Designing a nanobody against ribosomal protein S7

The target is ribosomal protein S7 from Eimeriidae: MYSLNSLIYFLLIKKLIKSGIQQKSIMIKKQLLLLTKNNNILLYAILKLIIPITFKIKKIGNIIYQIPVIAHYYKSINLAIIWLIKAAKLKSFNKMSFIKALYLECYDVLKKQGVAYNYKQQYIKKALTNRIFIYLISLKK

The starting nanobody, numbered sequentially along its chain, is: EVQLVESGGGLVQAGGSLRLSCVASGITSDLDWMAWYRQPPGNERDWVATILGKAIHYADSVKGRFTVSRDNAKNTLYLQMNSLEPEDTATYYCWDFDRDIWGQGTLVTVSS

Predicted starting complex, target first:
């Protein structure tokens, strides 16, 4: 439990640095630490968003295929975090702080609602549509 | 100076009910992001419930038995505790997330 929460905090901070959000708020880092230390909602939301699928790009002739494959555990967690950050950013432009938007988005995800959960649903739909191309992974040259 | 003061704790038999209050003083803006935590004797502080705007979220161990509410006119956060069990025995704290301040706590003892 503690190690998984610590991993999630670390991965979230890493992604926030990449997105440039951390530059404006030492407060956001403190609030995120307090959230992950004192509450499991972020962990439960991420677990609800995890899906062990990613896409391998294969070009055959002039056609590019996105073929669903099994994703590593780390990649699945990372994608869930990306969806949460993206969804929270959309909520936060309405005069709500990013950390409050993130908390509310996590709550929506637990209810199988919200923007981040919709990103997961769209991703599943793409995987299902493209599953017919799985045989192309085995083709050589 | 902003202070949080919890009250309403006491001794109650298992299956009983208590209502805890957390009164904020010295504030100039509404309470928004608030939480209840509890510390059982000899253990670490555990999360109980959080309220942010209209959203309320509960720990699994209290869901269905505890209810959080807020009275903005009185700057007071409430915790209604029903169907109390001996494992609910703890010192209960309120926390203001935005201001990062804690109350001093109120003791709840549930006897079997």
């Amino acid at each position: 439990m503690y190690s998984l929460n610590s991993l999630i905090y670390f991965l979230l901070i890493k992604k926030l640095i990449k997105s440039g959000i951390q530059q404006k708020s030492i407060m956001i880092k403190k609030q995120l630490l307090l959230l992950t230390k004192n509450n499991n909602i972020l962990l439960y939301a991420i677990l609800k968003l995890i899906i062990p699928i990613t896409f391998k790009i294969k070009k055959i002739g002039n056609i590019i295929y996105q073929i669903p494959v099994i994703a590593h555990y780390y990649k699945s967690i990372n994608l869930a975090i990306i969806w949460l950050i993206k969804a929270a950013k959309l909520k936060s432009f309405n005069k709500m702080s990013f950390i409050k938007a993130l908390y509310l988005e996590c709550y929506d995800v637990l209810k199988k609602q919200g923007v981040a959960y919709n990103y997961k649903q769209q991703y599943i739909k793409k995987a299902l549509t493209n599953r017919i191309f799985i045989y192309l992974i085995s083709l050589k040259k | 100076e902003v202070q949080l003061v919890e009250s309403g704790g006491g001794l109650v038999q298992a299956g009983g009910s208590l209502r805890l209050s957390c009164v904020a003083s010295g504030i100039t803006s509404d309470l928004d992001w608030m939480a209840w935590y509890r510390q059982p004797p000899g253990n670490e502080r555990d999360w109980v419930a959080t309220i942010l705007g209209k959203a309320i979220h509960y720990a699994d161990s209290v869901k269905g038995r505890f209810t959080v509410s807020r009275d903005n006119a009185k700057n007071t956060l409430y915790l209604q505790m029903n169907s109390l069990e001996p494992e609910d025995t703890a010192t209960y704290y309120c926390w203001d997330f935005d201001r990062d301040i804690w109350g001093q706590g109120t003791l709840v003892t549930v006897s079997s």

All structures and outcomes here are model predictions, untested by experiment.

The predicted outcome of G53K with W95Y is a gain in binding. In CDR2, Gly53 has no steady partner, whereas Lys53 lies against target Leu104, probably using the hydrocarbon part of its side chain. In CDR3, Tyr95 keeps tryptophan's contact with target Leu34. Framework Glu44 gains a salt bridge to target Lys37, while Tyr37 leaves target Asn38. This mutant becomes the parent for further changes.

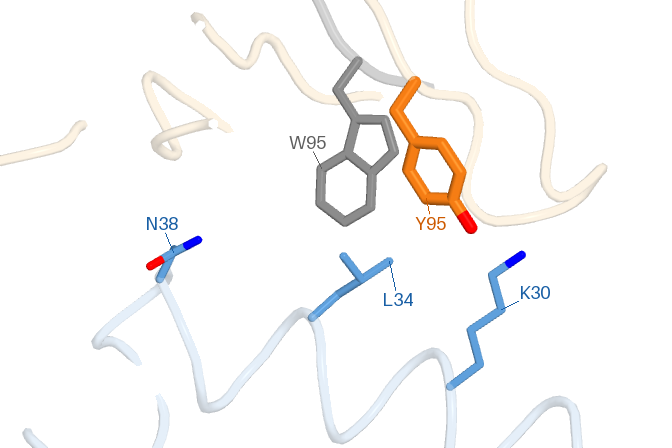
W95Y is shown with the old side chain gray, the new one orange, and target Lys30, Leu34 and Asn38 blue. These views use one predicted model apiece and draw its polar contacts as dashes; the text counts only contacts that most of the models share.

For T50V, F97L and D100W, the model expects binding to fall sharply, and it cannot place the mutant reliably. In the parent, Thr50 touches target Tyr103, Phe97 meets target Gln31 and Leu34, and Asp100 pairs with target Lys30. Trading that charge for a bulky ring is one plausible cause.

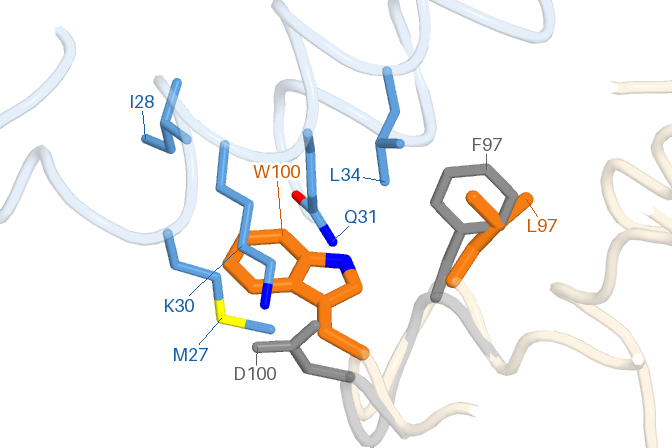
D100W and F97L are overlaid on the parent's pose near target Met27, Lys30, Gln31 and Leu34.

Predicted affinity for the T28D, Y95W mutant goes down. Binder position 28 has no steady contact either way. Trp95 still meets target Leu34, but the salt bridge to target Lys37 disappears. Together with the first mutant, this suggests tyrosine suits position 95 better, though neither comparison isolates it.

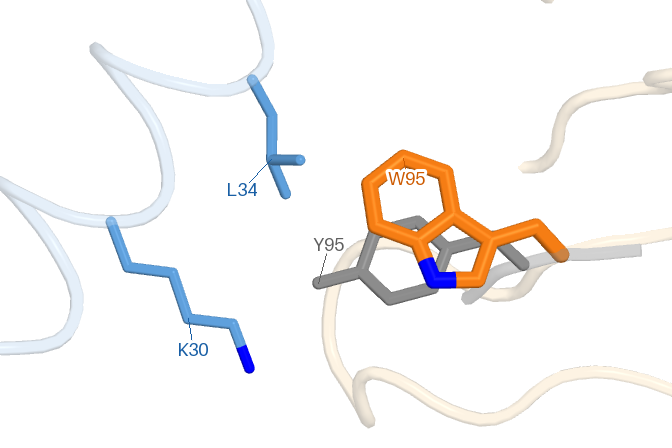
Y95W is shown beside target Lys30 and Leu34.

The computed outcome of T50S, I56L and Y95G is a large loss of binding, with no dependable docking. The parent's Ile56 only grazes target Tyr107, and serine keeps Thr50's hydroxyl, so the likeliest culprit is removing the Tyr95 ring from target Leu34.

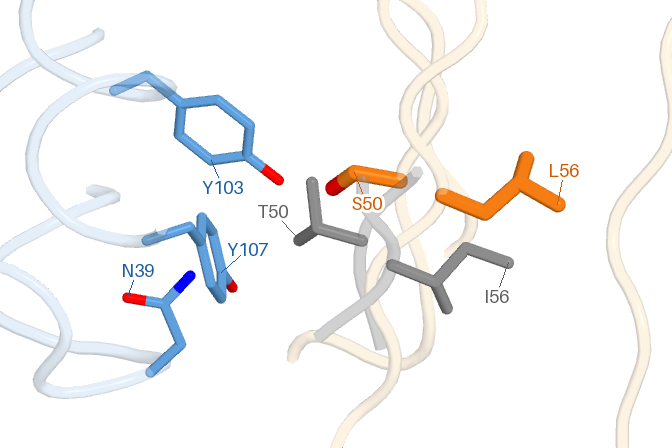
T50S and I56L appear with target Asn39, Tyr103 and Tyr107.

For D32E, W33Y and D100I, the model expects binding to fall steeply and finds no convincing complex. The parent's Trp33, in CDR1, nestles among target Leu35, Ile99, Lys100 and Tyr103, a patch tyrosine may cover less well. The mutant also lengthens the acid facing target Lys100 and removes the one facing Lys30.

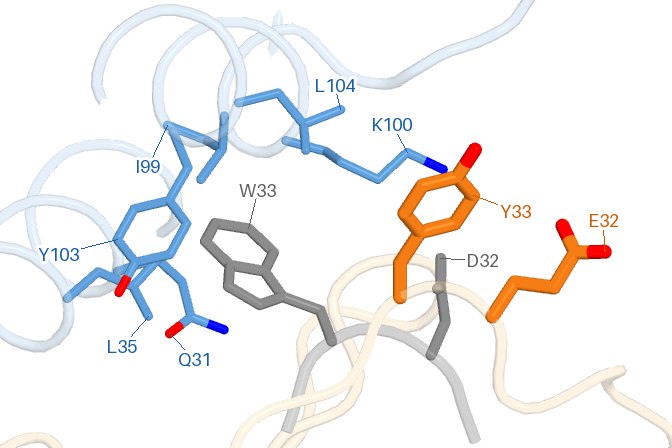
W33Y and D32E are shown near target Leu35, Ile99, Lys100 and Tyr103.

Predicted affinity for the W33D, I56V, D100Y mutant goes far down, and its placement is uncertain. Asp33 would put a small charged group where the binder's indole covers a largely nonpolar patch, and Tyr100 cannot keep the salt bridge to target Lys30. Either seems costlier than trimming Ile56.

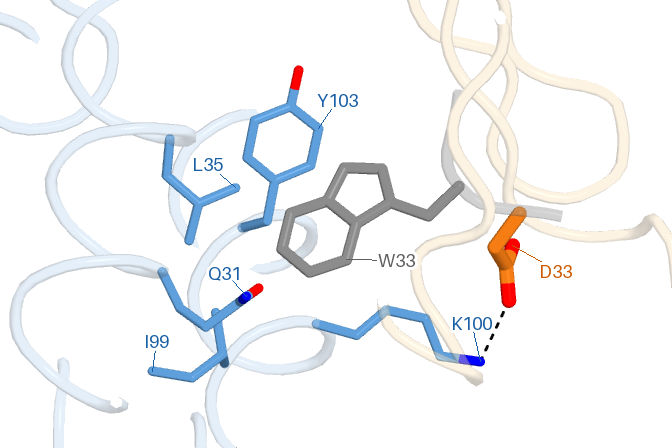
W33D is shown among target Leu35, Ile99, Lys100 and Tyr103.

The modelled outcome of W33Y, I56R and D98E is a large loss of binding, again without a reliable structure. Besides shrinking Trp33, the mutant adds a positive charge near target Tyr107 and lengthens Asp98, the CDR3 partner of target Lys100. Their effects cannot be separated.

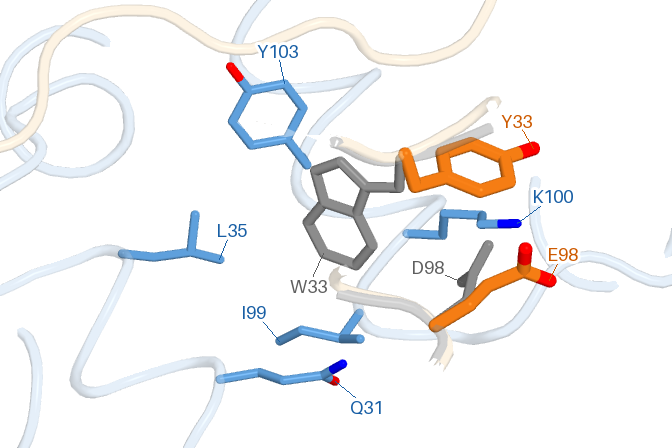
W33Y and D98E are overlaid on the parent's pose near target Gln31, Lys100 and Tyr103.

For K53F with A55W, the model expects binding to fall. Phe53 keeps target Leu104 and adds Met96 and Lys100, while Trp55 keeps alanine's contact with target Tyr107 and adds Lys111. Binder Thr50 loses target Tyr103, but other contacts form elsewhere, so the contacts do not readily explain the decline.

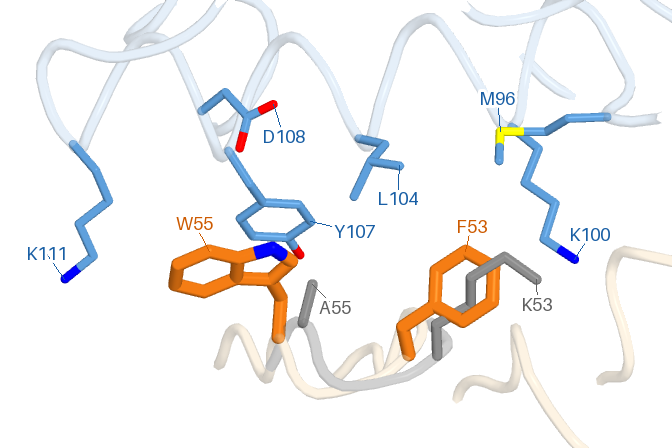
K53F and A55W appear with target Met96, Lys100, Leu104, Tyr107 and Lys111.

Predicted affinity for the L52D, D98Q mutant drops sharply, with no trustworthy placement. The parent's Leu52 rests against target Lys100, Tyr103 and Leu104, where burying an aspartate is probably costly. Gln98 also lacks the charge that pairs Asp98 with target Lys100.

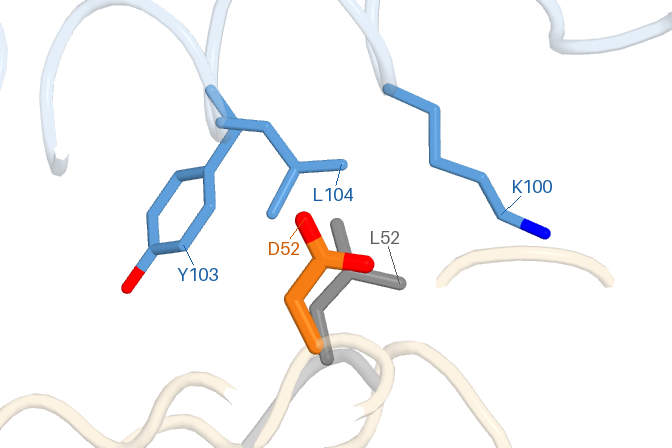
L52D is overlaid on the parent's pose beside target Lys100, Tyr103 and Leu104.

The predicted outcome of D32W, T50D and H57M is a gain in binding. Where Thr50 simply touches target Tyr103, Asp50 hydrogen-bonds to it and to target Asn39. Flexible, nonpolar Met57 extends histidine's contact with target Ile41 to Tyr107 and Leu110. Trp32 has no steady partner, although the backbone of binder Leu31 now bonds to target Lys100. These gains apparently outweigh losing the salt bridges of binder Asp32 and Glu44. This mutant becomes the parent.

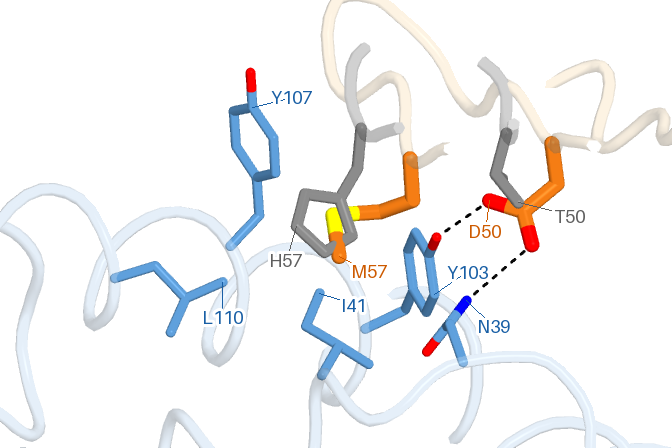
H57M and T50D are shown with target Asn39, Ile41, Tyr103, Tyr107 and Leu110.

For D50T with A55W, the model expects binding to fall steeply and settles on no clear pose. Threonine likely gives up Asp50's hydrogen bonds, and tryptophan may be hard to fit where this parent's Ala55 meets target Tyr103 and Tyr107.

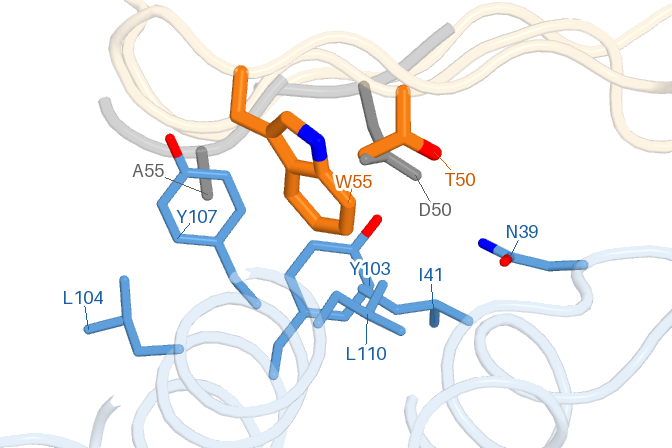
A55W and D50T appear near target Asn39, Tyr103 and Tyr107.

Predicted affinity for the L52A, M57I, D98S mutant goes far down, leaving the docking unresolved. Ala52 probably cannot fill leucine's space by target Tyr103 and Leu104, branched Ile57 has less reach than methionine, and Ser98 cannot form a salt bridge with target Lys100.

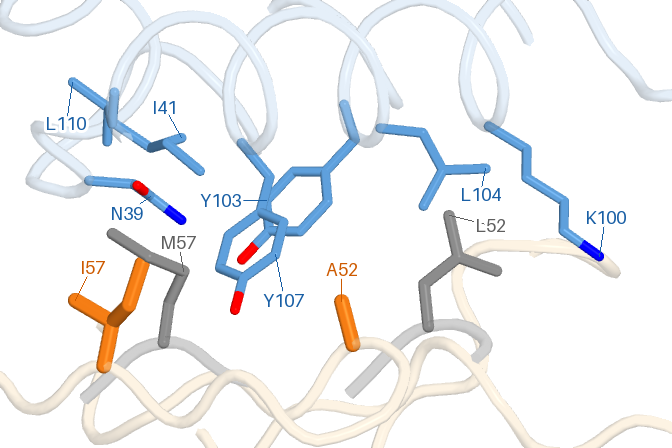
M57I and L52A are shown with target Ile41, Tyr103, Leu104 and Tyr107.

The computed outcome of W32D, A55W and M57N is a gain in binding. Asp32 recovers its salt bridge to target Lys100, and Trp55 lies against target Tyr107 and Lys111. Asn57 keeps target Ile41 and trades methionine's other contacts for a hydrogen bond to target Asn39, which binder Asp50 releases. The nanobody shifts, its Tyr37 bonding to the backbone of target Leu34 and its Glu44 rejoining target Lys37. That shift or the smaller neighbour at 57 may help accommodate Trp55. This mutant is the new parent.

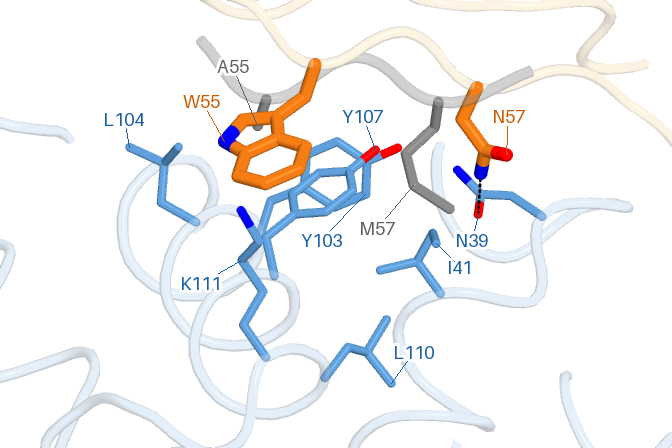
M57N and A55W appear with target Asn39, Ile41, Tyr107 and Lys111.

For W33F with W55A, the model expects binding to fall sharply. Phe33 no longer reaches target Leu35, and Ala55 loses target Tyr107 and Lys111, only brushing Tyr103. Binder Asn57 also loses its contacts. The smaller side chains seem to leave gaps that extra packing by binder Phe97 cannot offset.

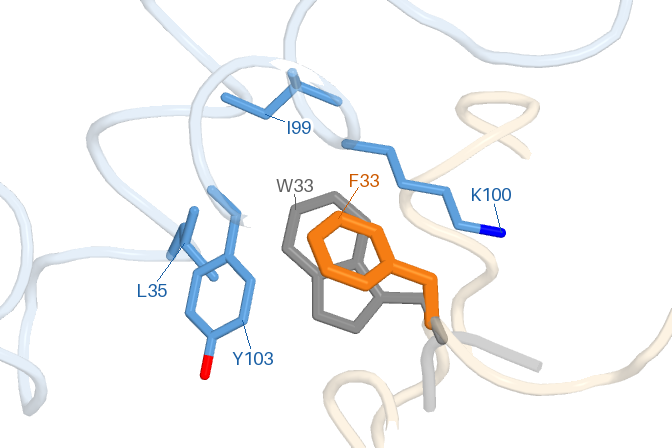
W33F is shown among target Leu35, Ile99, Lys100 and Tyr103.

Predicted affinity for the D32N, D98G, D100G mutant goes far down, and no credible complex emerges. The changes remove the acids paired with target Lys100 and Lys30, which suggests charge matching matters, though the glycines may also loosen CDR3.

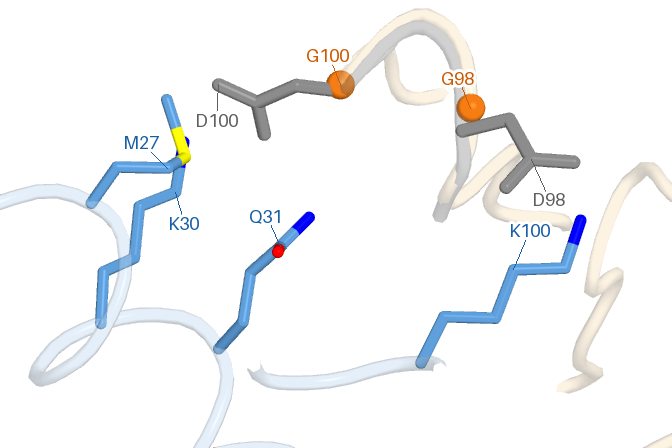
D98G and D100G are overlaid on the parent's pose near target Met27, Lys30 and Lys100.

The modelled outcome of N57P, A59I and D100A is a loss of binding. Pro57 touches target Ile41 and Tyr107 but loses the hydrogen bond to Asn39. Ala100 keeps target Met27 but loses the salt bridge to Lys30. Ile59, like alanine, only skims target Asn38, so the missing polar contacts, including binder Tyr95's bond to target Gln31, are the likelier cause.

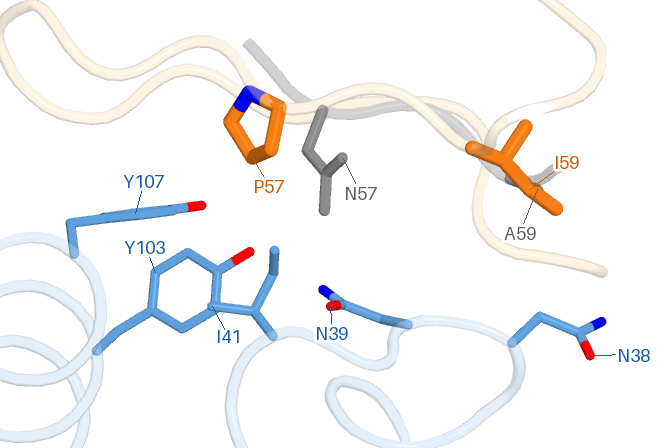
N57P and A59I appear with target Asn38, Asn39, Ile41 and Tyr107.

The best design overall comes from the W32D, A55W, M57N mutant and is predicted to bind far better than the start. Its net changes are T50D, G53K, A55W, H57N and W95Y, giving: EVQLVESGGGLVQAGGSLRLSCVASGITSDLDWMAWYRQPPGNERDWVADILKKWINYADSVKGRFTVSRDNAKNTLYLQMNSLEPEDTATYYCYDFDRDIWGQGTLVTVSS

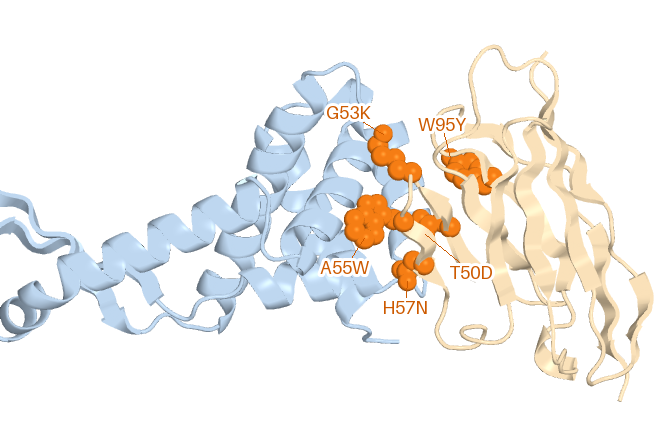
The final complex has the target in pale blue, the binder in pale orange, and side chains that differ from the start as orange spheres.

The predictions favor a binder with a nonpolar core flanked by acids. Its Trp33 and Leu52 cover the patch formed by target Leu35, Ile99, Tyr103 and Leu104, and its Tyr95 lies on target Leu34. Binder Asp32 and Asp98 pair with target Lys100, Asp100 with target Lys30, and Glu44 with target Lys37, although one improved mutant manages without the Asp32 and Glu44 bridges. In CDR2, the favored combination has short hydrogen-bonding side chains at 50 and 57, facing target Tyr103 and Asn39, with lysine at 53 and tryptophan at 55. That tryptophan features in a gain only alongside Asp50 and Asn57.

The predictions argue against shrinking binder Trp33, making Leu52 small or charged, and replacing Asp98 or Asp100. These changes always come with others, so each warning remains an inference.